The target was a DNA-binding helix-turn-helix protein from Coriobacteriaceae, or possibly one domain of it.

Target sequence: MEKKERRLRLGRNIKARRIEAGHSMRQFAAMVGTSHNYLWEIETGRVSVGFDILCVIADSLGVRVRDLVDF

Starting antibody Fv, with heavy (HC) and light (LC) chains each numbered sequentially: VH: QVQLVQSGAEVKETGESLNISCKVSGNSITKYIISWVRQMPGNGLEWMGRIEPKVSYINYRPSFQGHVTISADKSTSTAYLQWRSLKASDTAMYYCAREQRLLVRGVLSGRAITIWGQGTMVTVSS VL: EIVMTQSPLTLPVTPGAPASISCRSSQSVSDDDDDDDLDWYLQKPGQSPQLLIYLVSNRFSGVPDRFSGSGSGTDFTLKISRVEAEDVGVYYCMQDFPTKDFGQGTRLEIK

Modelled complex:
Amino acid sequence: MEKKERRLRLGRNIKARRIEAGHSMRQFAAMVGTSHNYLWEIETGRVSVGFDILCVIADSLGVRVRDLVDF
Amino acid sequence: QVQLVQSGAEVKETGESLNISCKVSGNSITKYIISWVRQMPGNGLEWMGRIEPKVSYINYRPSFQGHVTISADKSTSTAYLQWRSLKASDTAMYYCAREQRLLVRGVLSGRAITIWGQGTMVTVSS
Amino acid sequence: EIVMTQSPLTLPVTPGAPASISCRSSQSVSDDDDDDDLDWYLQKPGQSPQLLIYLVSNRFSGVPDRFSGSGSGTDFTLKISRVEAEDVGVYYCMQDFPTKDFGQGTRLEIK
């Protein structure tokens, strides 16, 4: 799996869980402590997300990191 | 009270390096997003890029990527804009600017630039 | 990058008269939440810019209520109901999704 495909899959997983939890992008970015601009880039696979922020994302969604990184 | 205090005016020659600074007073820089904005003489505002120090996220306007480096030092609460090799076209006023969450119908879901530094004039002679 | 086009570029106004500044984007500035991430700034002569309006229509703290913003999608407007001498300067729209792009500016003058 190429790195672009990994980033896209992770981003889609994060977005799906966020929507399932009923959070807008601006609301969730505030919960995580980042900008909606950075969250958008994560969810669309445009950046390599940092491990620490990934952990905060998982915590905020009530899931494990392995539930987001399912590959 | 939060302020952005920029380093003083610079007069340089083409090919020289430069590092200008933006010190955040009153709070840690990790609480903010800092943008750099260029204003060439007689011209409008041009966003160059931003840094979110808390998450180590740096985002550049494509035309500036590779030409400038944006960074921050958390221990001194200072953001930096750096050139390895100045061009005459780098002559401009440079602002640092701080983003802040803002209320939208009673909820802190908005975000905009609310505080600007005083500007650093950079003059590059050939 | 999104190109932000303002009109007019120069706006001479009689004191007390209304003023209207248009900002058009080359593509929609709406984010996934259907929010239009469009701000307005004023740069008075010799000063750093200052925020007027954020997210299309929300006035920043301390901005007089004679300033209002409206629009959606690609077309946005800043209105000043009664122009005062202190309103002289250059007005910029800016979109911030996913990157920041300023309009070229509108210079408001008292005639």
């Amino acid at each position: 799996m190429e790195k672009k495909e990994r980033r896209l899959r992770l981003g889609r997983n994060i977005k799906a869980r966020r929507i399932e939890a009923g959070h807008s992008m601006r609301q969730f970015a505030a919960m995580v402590g980042t900008s909606h601009n950075y969250l958008w880039e994560i969810e669309t696979g445009r950046v390599s997300v940092g491990f620490d922020i990934l952990c905060v994302i998982a915590d905020s969604l009530g899931v494990r990191v392995r539930d987001l990184v399912d590959f | 009270q939060v302020q952005l205090v920029q380093s003083g005016a610079e007069v340089k020659e083409t090919g020289e390096s430069l590092n200008i600074s933006c010190k955040v007073s009153g709070n840690s820089i990790t609480k903010y997003i800092i943008s750099w904005v260029r204003q060439m003489p007689g011209n409008g505002l041009e966003w160059m890029g931003r840094i979110e120090p808390k998450v180590s996220y740096i985002n550049y306007r494509p035309s500036f990527q590779g030409h400038v480096t944006i960074s921050a030092d958390k221990s001194t609460s200072t953001a930096y804009l750096q050139w390895r090799s100045l061009k005459a076209s780098d002559t401009a006023m440079y602002y640092c600017a701080r983003e802040q969450r803002l209320l939208v119908r009673g909820v802190l879901s908005g975000r905009a630039i609310t505080i600007w530094g005083q500007g650093t004039m950079v003059t590059v002679s050939s | 990058e999104i190109v932000m086009t303002q009109s007019p570029l120069t706006l001479p106004v009689t004191p007390g008269a209304p003023a209207s500044i248009s900002c058009r984007s080359s593509q929609s500035v709406s984010d996934d939440d259907d929010d239009d991430d469009l701000d307005w700034y004023l740069q008075k002569p010799g000063q750093s810019p200052q925020l007027l309006i954020y997210l299309v229509s929300n006035r920043f703290s301390g901005v007089p209520d004679r300033f209002s913003g409206s629009g959606s999608g690609t077309d946005f407007t800043l209105k000043i109901s009664r122009v005062e001498a202190e309103d002289v300067g250059v007005y910029y729209c800016m979109q911030d999704f996913p990157t920041k792009d300023f309009g070229q500016g509108t210079r408001l003058e008292i005639k």

All structures and changes in binding described here were computed predictions, and none was checked by experiment.

Under HC Ser109 to Thr and LC Pro98 to Arg, the predicted affinity moved upward. HC Ser109 had only grazed target Arg26, whereas threonine, with its extra methyl, rested against target Gln27. LC Arg98 kept proline's backbone hydrogen bond to target Asn37 and its contact with Trp40. In CDR-L1, LC Asp34 engaged target Ser24 and Arg26 as its neighbours lost contacts. Neither mutation was tested alone, and both entered the running best.

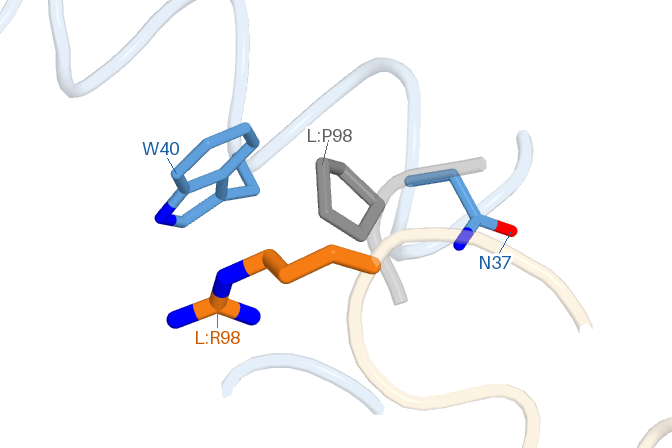
LC Pro98 to Arg beside target Asn37 and Trp40, with the old side chain gray, the new one orange and target residues blue. Throughout, dashed lines are the polar contacts of just the one model drawn; the text goes by what most predictions agree on, which may be fewer bonds.

After HC Glu52 to Tyr and HC Leu108 to Glu, the modelled interface was plausibly far less stable. HC Glu52, in CDR-H2, had hydrogen-bonded to target Thr34 and Ser35, while HC Leu108, in CDR-H3, hardly reached target Ala30. The variant could not be placed reliably, so it is only an inference that a bulky ring disrupted those bonds.

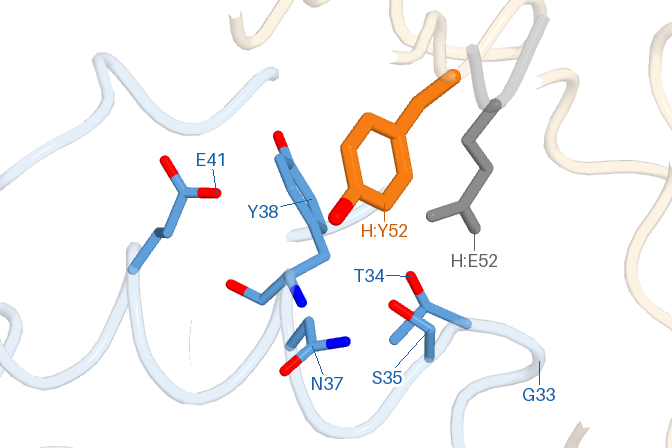
HC Glu52 to Tyr among target Thr34, Ser35, Asn37 and Tyr38.

For the variant combining HC Glu52 to Asp with LC Arg98 back to Pro, predicted affinity fell relative to the running best. Aspartate kept the charge but, one carbon shorter, lost the bonds to target Thr34 and Ser35. Several CDR-L1 contacts also reverted to their starting pattern, suggesting that LC position 98 influenced that loop. Either mutation could have caused the decline.

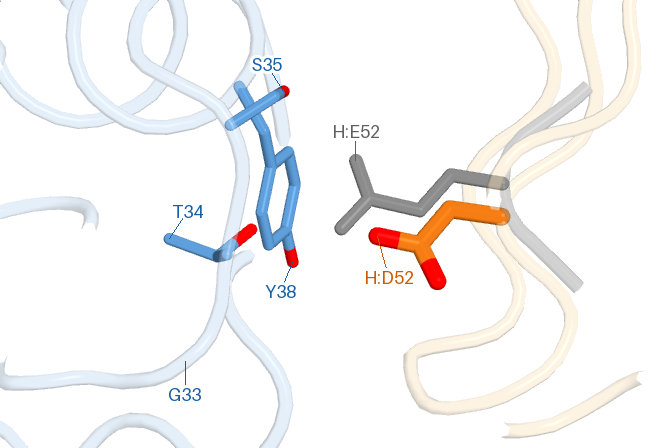
HC Glu52 to Asp near target Gly33, Thr34, Ser35 and Tyr38.

With HC Leu103 to Ile, HC Leu108 to Tyr and LC Val29 to Asp, the computed affinity moved upward. HC position 103 made no lasting contact before or after, and HC Tyr108 merely brushed target Gln27. LC Val29 had been uninvolved, but aspartate formed a salt bridge and a backbone hydrogen bond with target Arg26. Elsewhere, HC Arg111 gained bonds to target His36 and Asn37, while LC Asp37 lost its bond to that histidine. The new charge pair was a plausible contributor, though never isolated. All three mutations were carried forward.

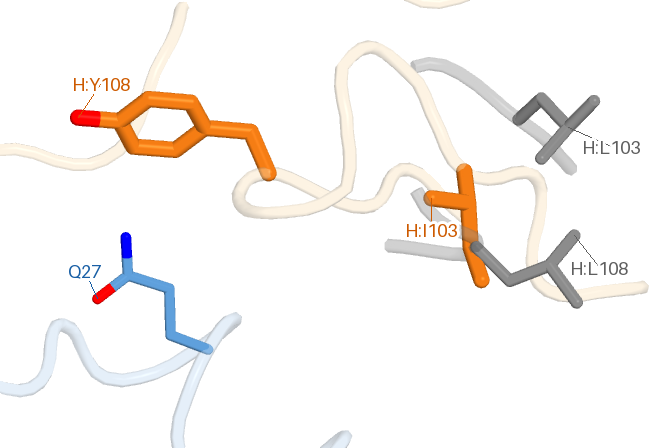
HC Leu108 to Tyr and HC Leu103 to Ile with target Gln27, the old binder laid onto the new pose.

The predicted interface after HC Tyr57 to Trp was much less stable. This CDR-H2 tyrosine had lain against target Asn37, Tyr38 and Glu41 and hydrogen-bonded to Glu41. No dependable pose emerged with tryptophan, whose larger ring may not have fitted against this helix.

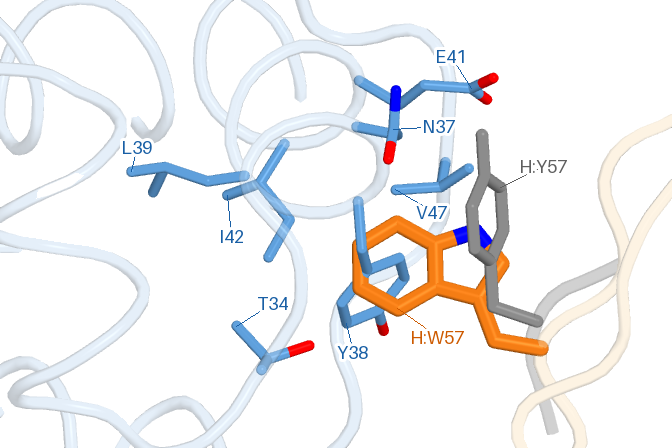
HC Tyr57 to Trp laid onto the earlier pose, near target Asn37, Tyr38, Glu41 and Ile42.

For the HC Tyr57 to Phe variant, expected affinity fell below that of the running best. The ring still touched the same three target residues, but without the hydroxyl it lost the bond to Glu41. A backbone bond from LC Asp96 to target His36 also disappeared. The hydroxyl therefore seemed to add something beyond the ring's packing.

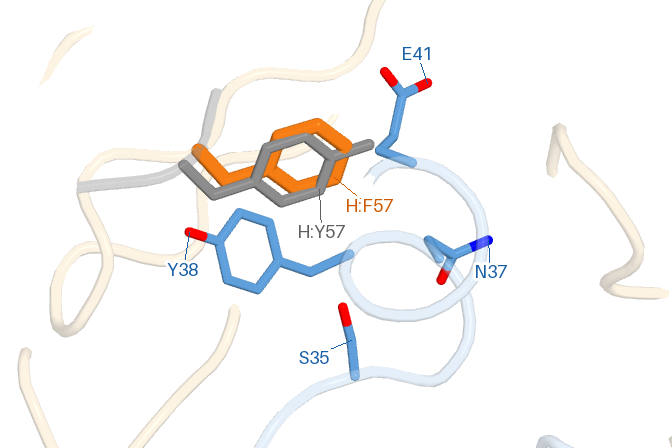
HC Tyr57 to Phe with target Ser35, Asn37, Tyr38 and Glu41.

Under HC Glu52 to Arg and LC Asp33 to His, predicted affinity moved sharply downward. The binder had no trustworthy placement. LC Asp33 had only skimmed target Ser24, so the likelier cause lay at HC position 52, where a long, positive hydrogen-bond donor replaced the acceptor facing target Thr34 and Ser35.

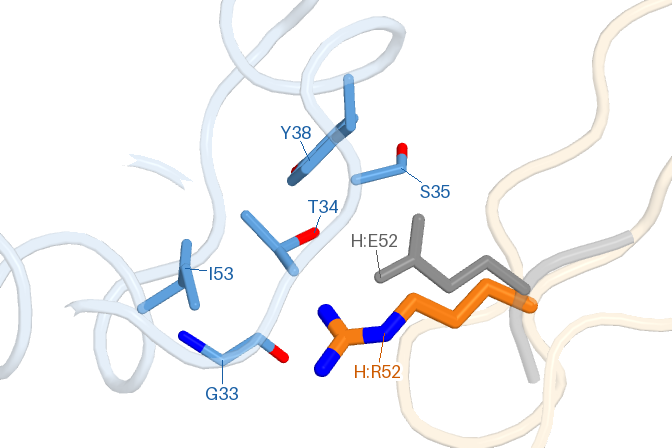
HC Glu52 to Arg laid onto the earlier pose, near target Thr34, Ser35, Tyr38 and Ile53.

After LC Asp96 to Thr and LC Phe97 to Gln, the modelled interface was plausibly far less stable. Between them, these CDR-L3 residues had made backbone hydrogen bonds to target Arg26, His36 and Asn37, and the aspartate side chain had also bonded to target Asn37. New side chains may have reshaped the loop, but the pose was too uncertain to tell.

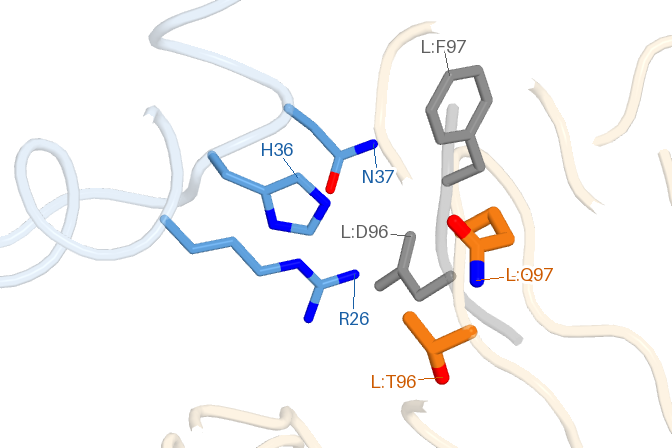
LC Asp96 to Thr and LC Phe97 to Gln beside target Arg26, His36 and Asn37.

For the LC Ser30 to Glu variant, predicted affinity stayed about level. Serine had been at the fringe of target Arg26, and glutamate found no steady partner. Salt bridges from LC Asp29 to target Arg26 and from LC Asp32 to target Arg18 were lost, so the contacts did not explain the even result. The mutation was not kept.

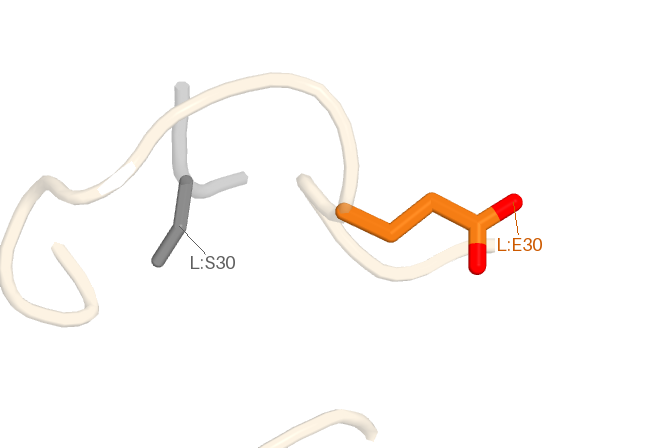
LC Ser30 to Glu, the old binder laid onto the new pose, with no target residue near enough to draw.

With HC Glu52 to Leu, the computed affinity moved downward. Leucine leaned on target Tyr38, but its nonpolar side chain could not bond to Thr34 or Ser35. Nearby bonds were reshuffled, with target Asn37 exchanging HC Arg50 for HC Tyr57 and HC Asn59. Hydrophobic contact apparently did not make up for glutamate's polar bonds.

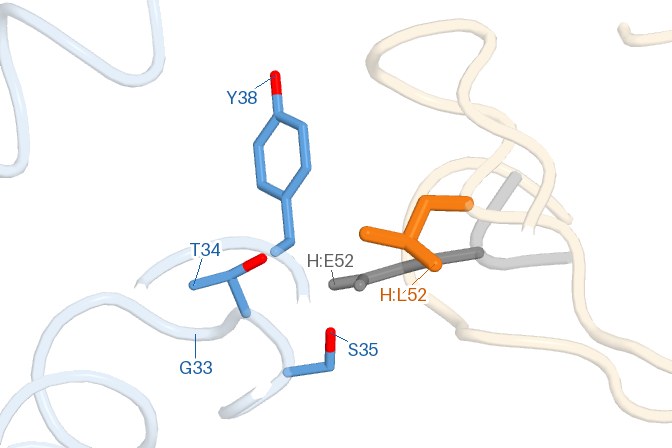
HC Glu52 to Leu among target Gly33, Thr34, Ser35 and Tyr38.

The interface after HC Glu52 to Gln and LC Asp96 to Glu was predicted to be less stable. Glutamine still bonded to target Thr34 and reached the backbone of Gly33, but let go of Ser35. The longer LC Glu96 kept its backbone bond to target Arg26 and lost the bonds to His36 and Asn37. Both conservative mutations shed contacts, and their effects could not be separated.

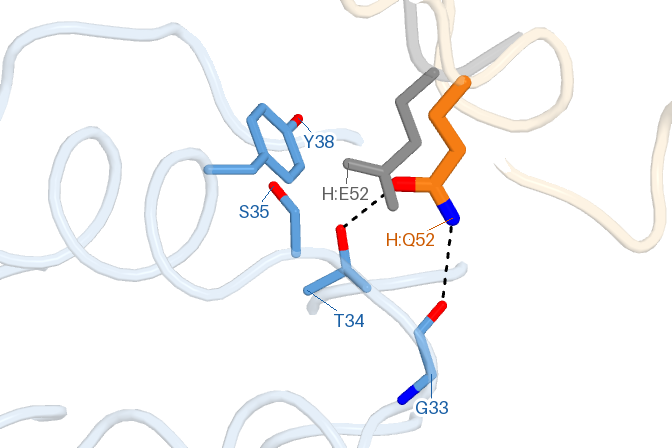
HC Glu52 to Gln with target Gly33, Thr34, Ser35 and Tyr38.

For the HC Tyr57 to Asp variant, predicted affinity fell far below that of the running best. No convincing bound arrangement was found. Aspartate removed the ring that had covered target Asn37, Tyr38 and Glu41, and its negative charge probably repelled that glutamate.

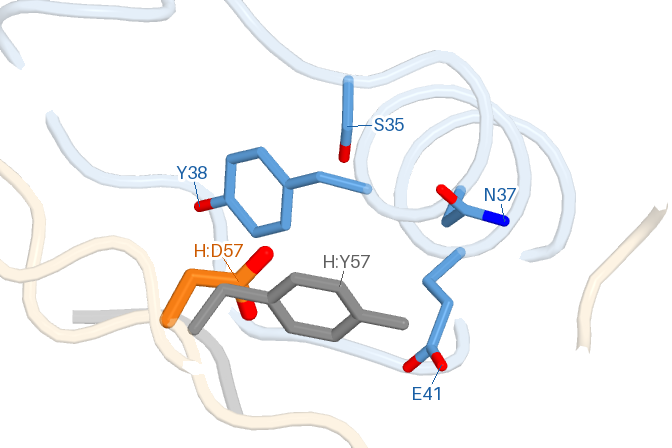
HC Tyr57 to Asp laid onto the earlier pose, beside target Ser35, Asn37, Tyr38 and Glu41.

Under LC Asp96 to Ile, the expected affinity moved steeply downward. Where aspartate had bonded to target Arg26, His36 and Asn37, isoleucine made only glancing contact with Arg26. HC Arg111 also lost its bonds to target His36 and Asn37, and LC Asp29 lost its salt bridge. The small polar residue seemed to support a network spanning both chains.

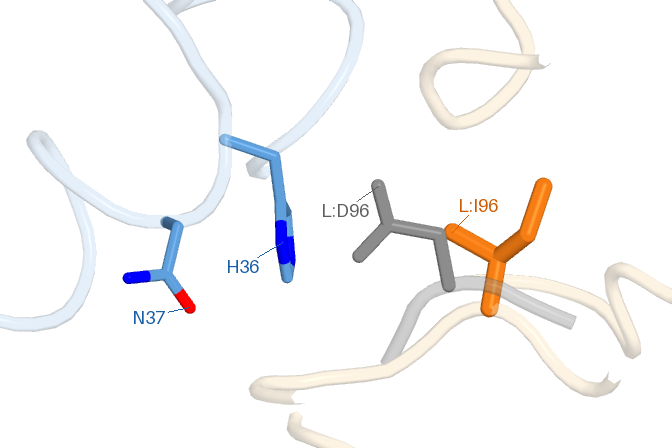
LC Asp96 to Ile next to target His36 and Asn37.

After HC Tyr57 to Ile, the modelled interface was plausibly much less stable. Isoleucine retained contact only with target Tyr38. The binder shifted, and HC Arg50, HC Arg101 and HC Arg111 each lost a hydrogen bond. A short, branched side chain appeared unable to span the surface that the flat ring had covered.

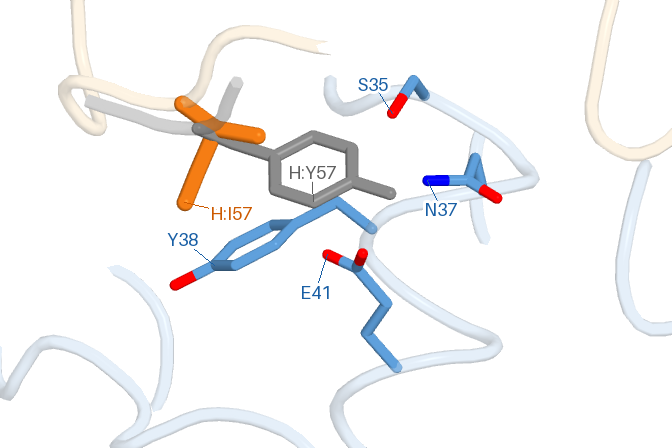
HC Tyr57 to Ile near target Ser35, Asn37, Tyr38 and Glu41.

For the HC Arg101 to Tyr variant, predicted affinity rose relative to the running best. In CDR-H3, tyrosine sat against target Ala30 and bonded to the backbone of Thr34, just as arginine had. The only added contact was a backbone bond from LC Arg98 to target Asn37, so the contacts explained little. A stiffer, uncharged side chain may have filled the same role at lower cost. The mutation joined the running best.

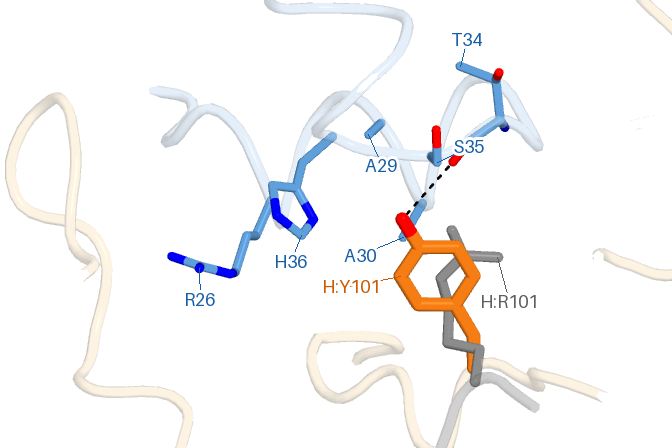
HC Arg101 to Tyr among target Arg26, Ala30, Thr34 and His36.

With HC Tyr101 to Glu, LC Asp32 to Val and LC Asp35 to Val, computed affinity moved far downward. HC Glu101 scarcely reached target Arg26 and Ala30 and lacked the bond to Thr34. LC Val32 removed a like-charge approach to target Glu43 but forfeited the salt bridge with Arg18, while LC position 35 remained marginal. LC Asp34 lost contacts with target Ser24 and Arg26, although LC Asp33 gained a salt bridge to the latter. Losses on either chain could have been responsible.

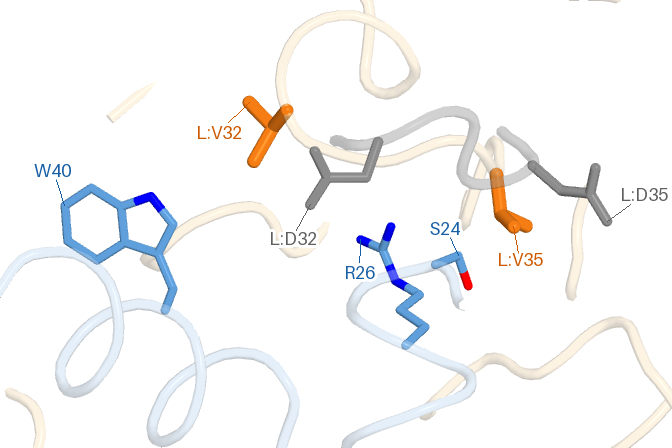
LC Asp32 to Val and LC Asp35 to Val near target Ser24, Arg26 and Trp40, the old binder laid onto the new pose.

The interface after HC Ile33 to Leu, HC Tyr57 to Leu and HC Arg111 to Gln was predicted to be far less stable. HC Leu33 preserved the contact with target Ser35. HC Leu57, like isoleucine before it, reached only target Tyr38, and HC Gln111 lacked arginine's bonds to target His36 and Asn37. The latter two mutations were the likelier causes, though neither was isolated.

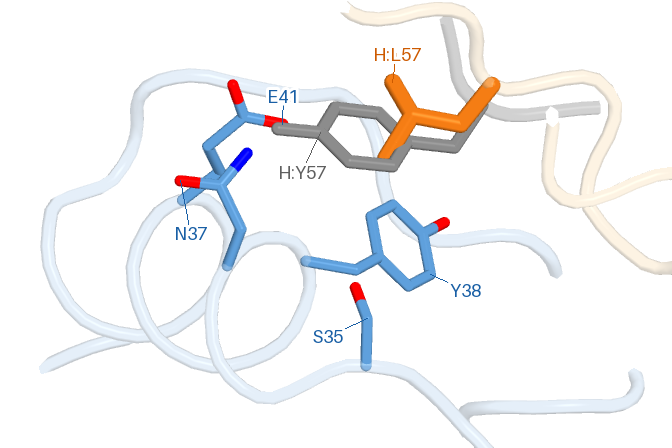
HC Tyr57 to Leu with target Ser35, Asn37, Tyr38 and Glu41.

The best design overall was the one completed by HC Arg101 to Tyr. It also carried HC Leu103 to Ile, HC Leu108 to Tyr, HC Ser109 to Thr, LC Val29 to Asp and LC Pro98 to Arg. It was predicted to bind far better than the starting design, with moderate confidence in the modelled interface.

Final sequence: VH: QVQLVQSGAEVKETGESLNISCKVSGNSITKYIISWVRQMPGNGLEWMGRIEPKVSYINYRPSFQGHVTISADKSTSTAYLQWRSLKASDTAMYYCAREQYLIVRGVYTGRAITIWGQGTMVTVSS VL: EIVMTQSPLTLPVTPGAPASISCRSSQSDSDDDDDDDLDWYLQKPGQSPQLLIYLVSNRFSGVPDRFSGSGSGTDFTLKISRVEAEDVGVYYCMQDFRTKDFGQGTRLEIK

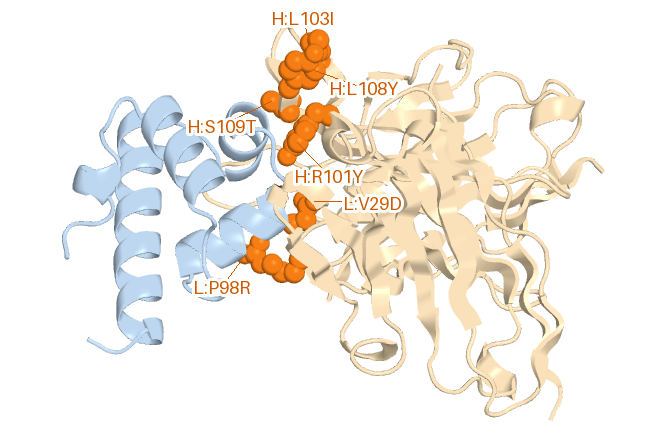
The whole final complex, with the target pale blue, the binder pale orange and side chains that differ from the start as orange spheres.

Against this target, the predictions favored closely fitted side chains along the stretch from Thr34 to Glu41. Tyrosine suited HC position 57, supplying a ring for packing and a hydroxyl for target Glu41. Phenylalanine was a setback there, and larger, aliphatic or acidic replacements fared much worse. Glutamate suited HC position 52, apparently having both the reach and the acceptors for target Thr34 and Ser35, although only leucine was tested there alone. Aspartate at LC position 96 shared the network around target His36 and Asn37 with HC Arg50, HC Arg111 and the CDR-L3 backbone, and tyrosine was preferred to arginine at HC position 101.

The predictions also favored an acidic CDR-L1, with LC Asp29, LC Asp34 and LC Asp37 around target Arg26 and LC Asp32 facing target Arg18, though an extra acid without a partner added nothing. They argued against trading bonded polar residues for hydrophobic ones, and against assuming that a chemically similar side chain would preserve a hydrogen bond.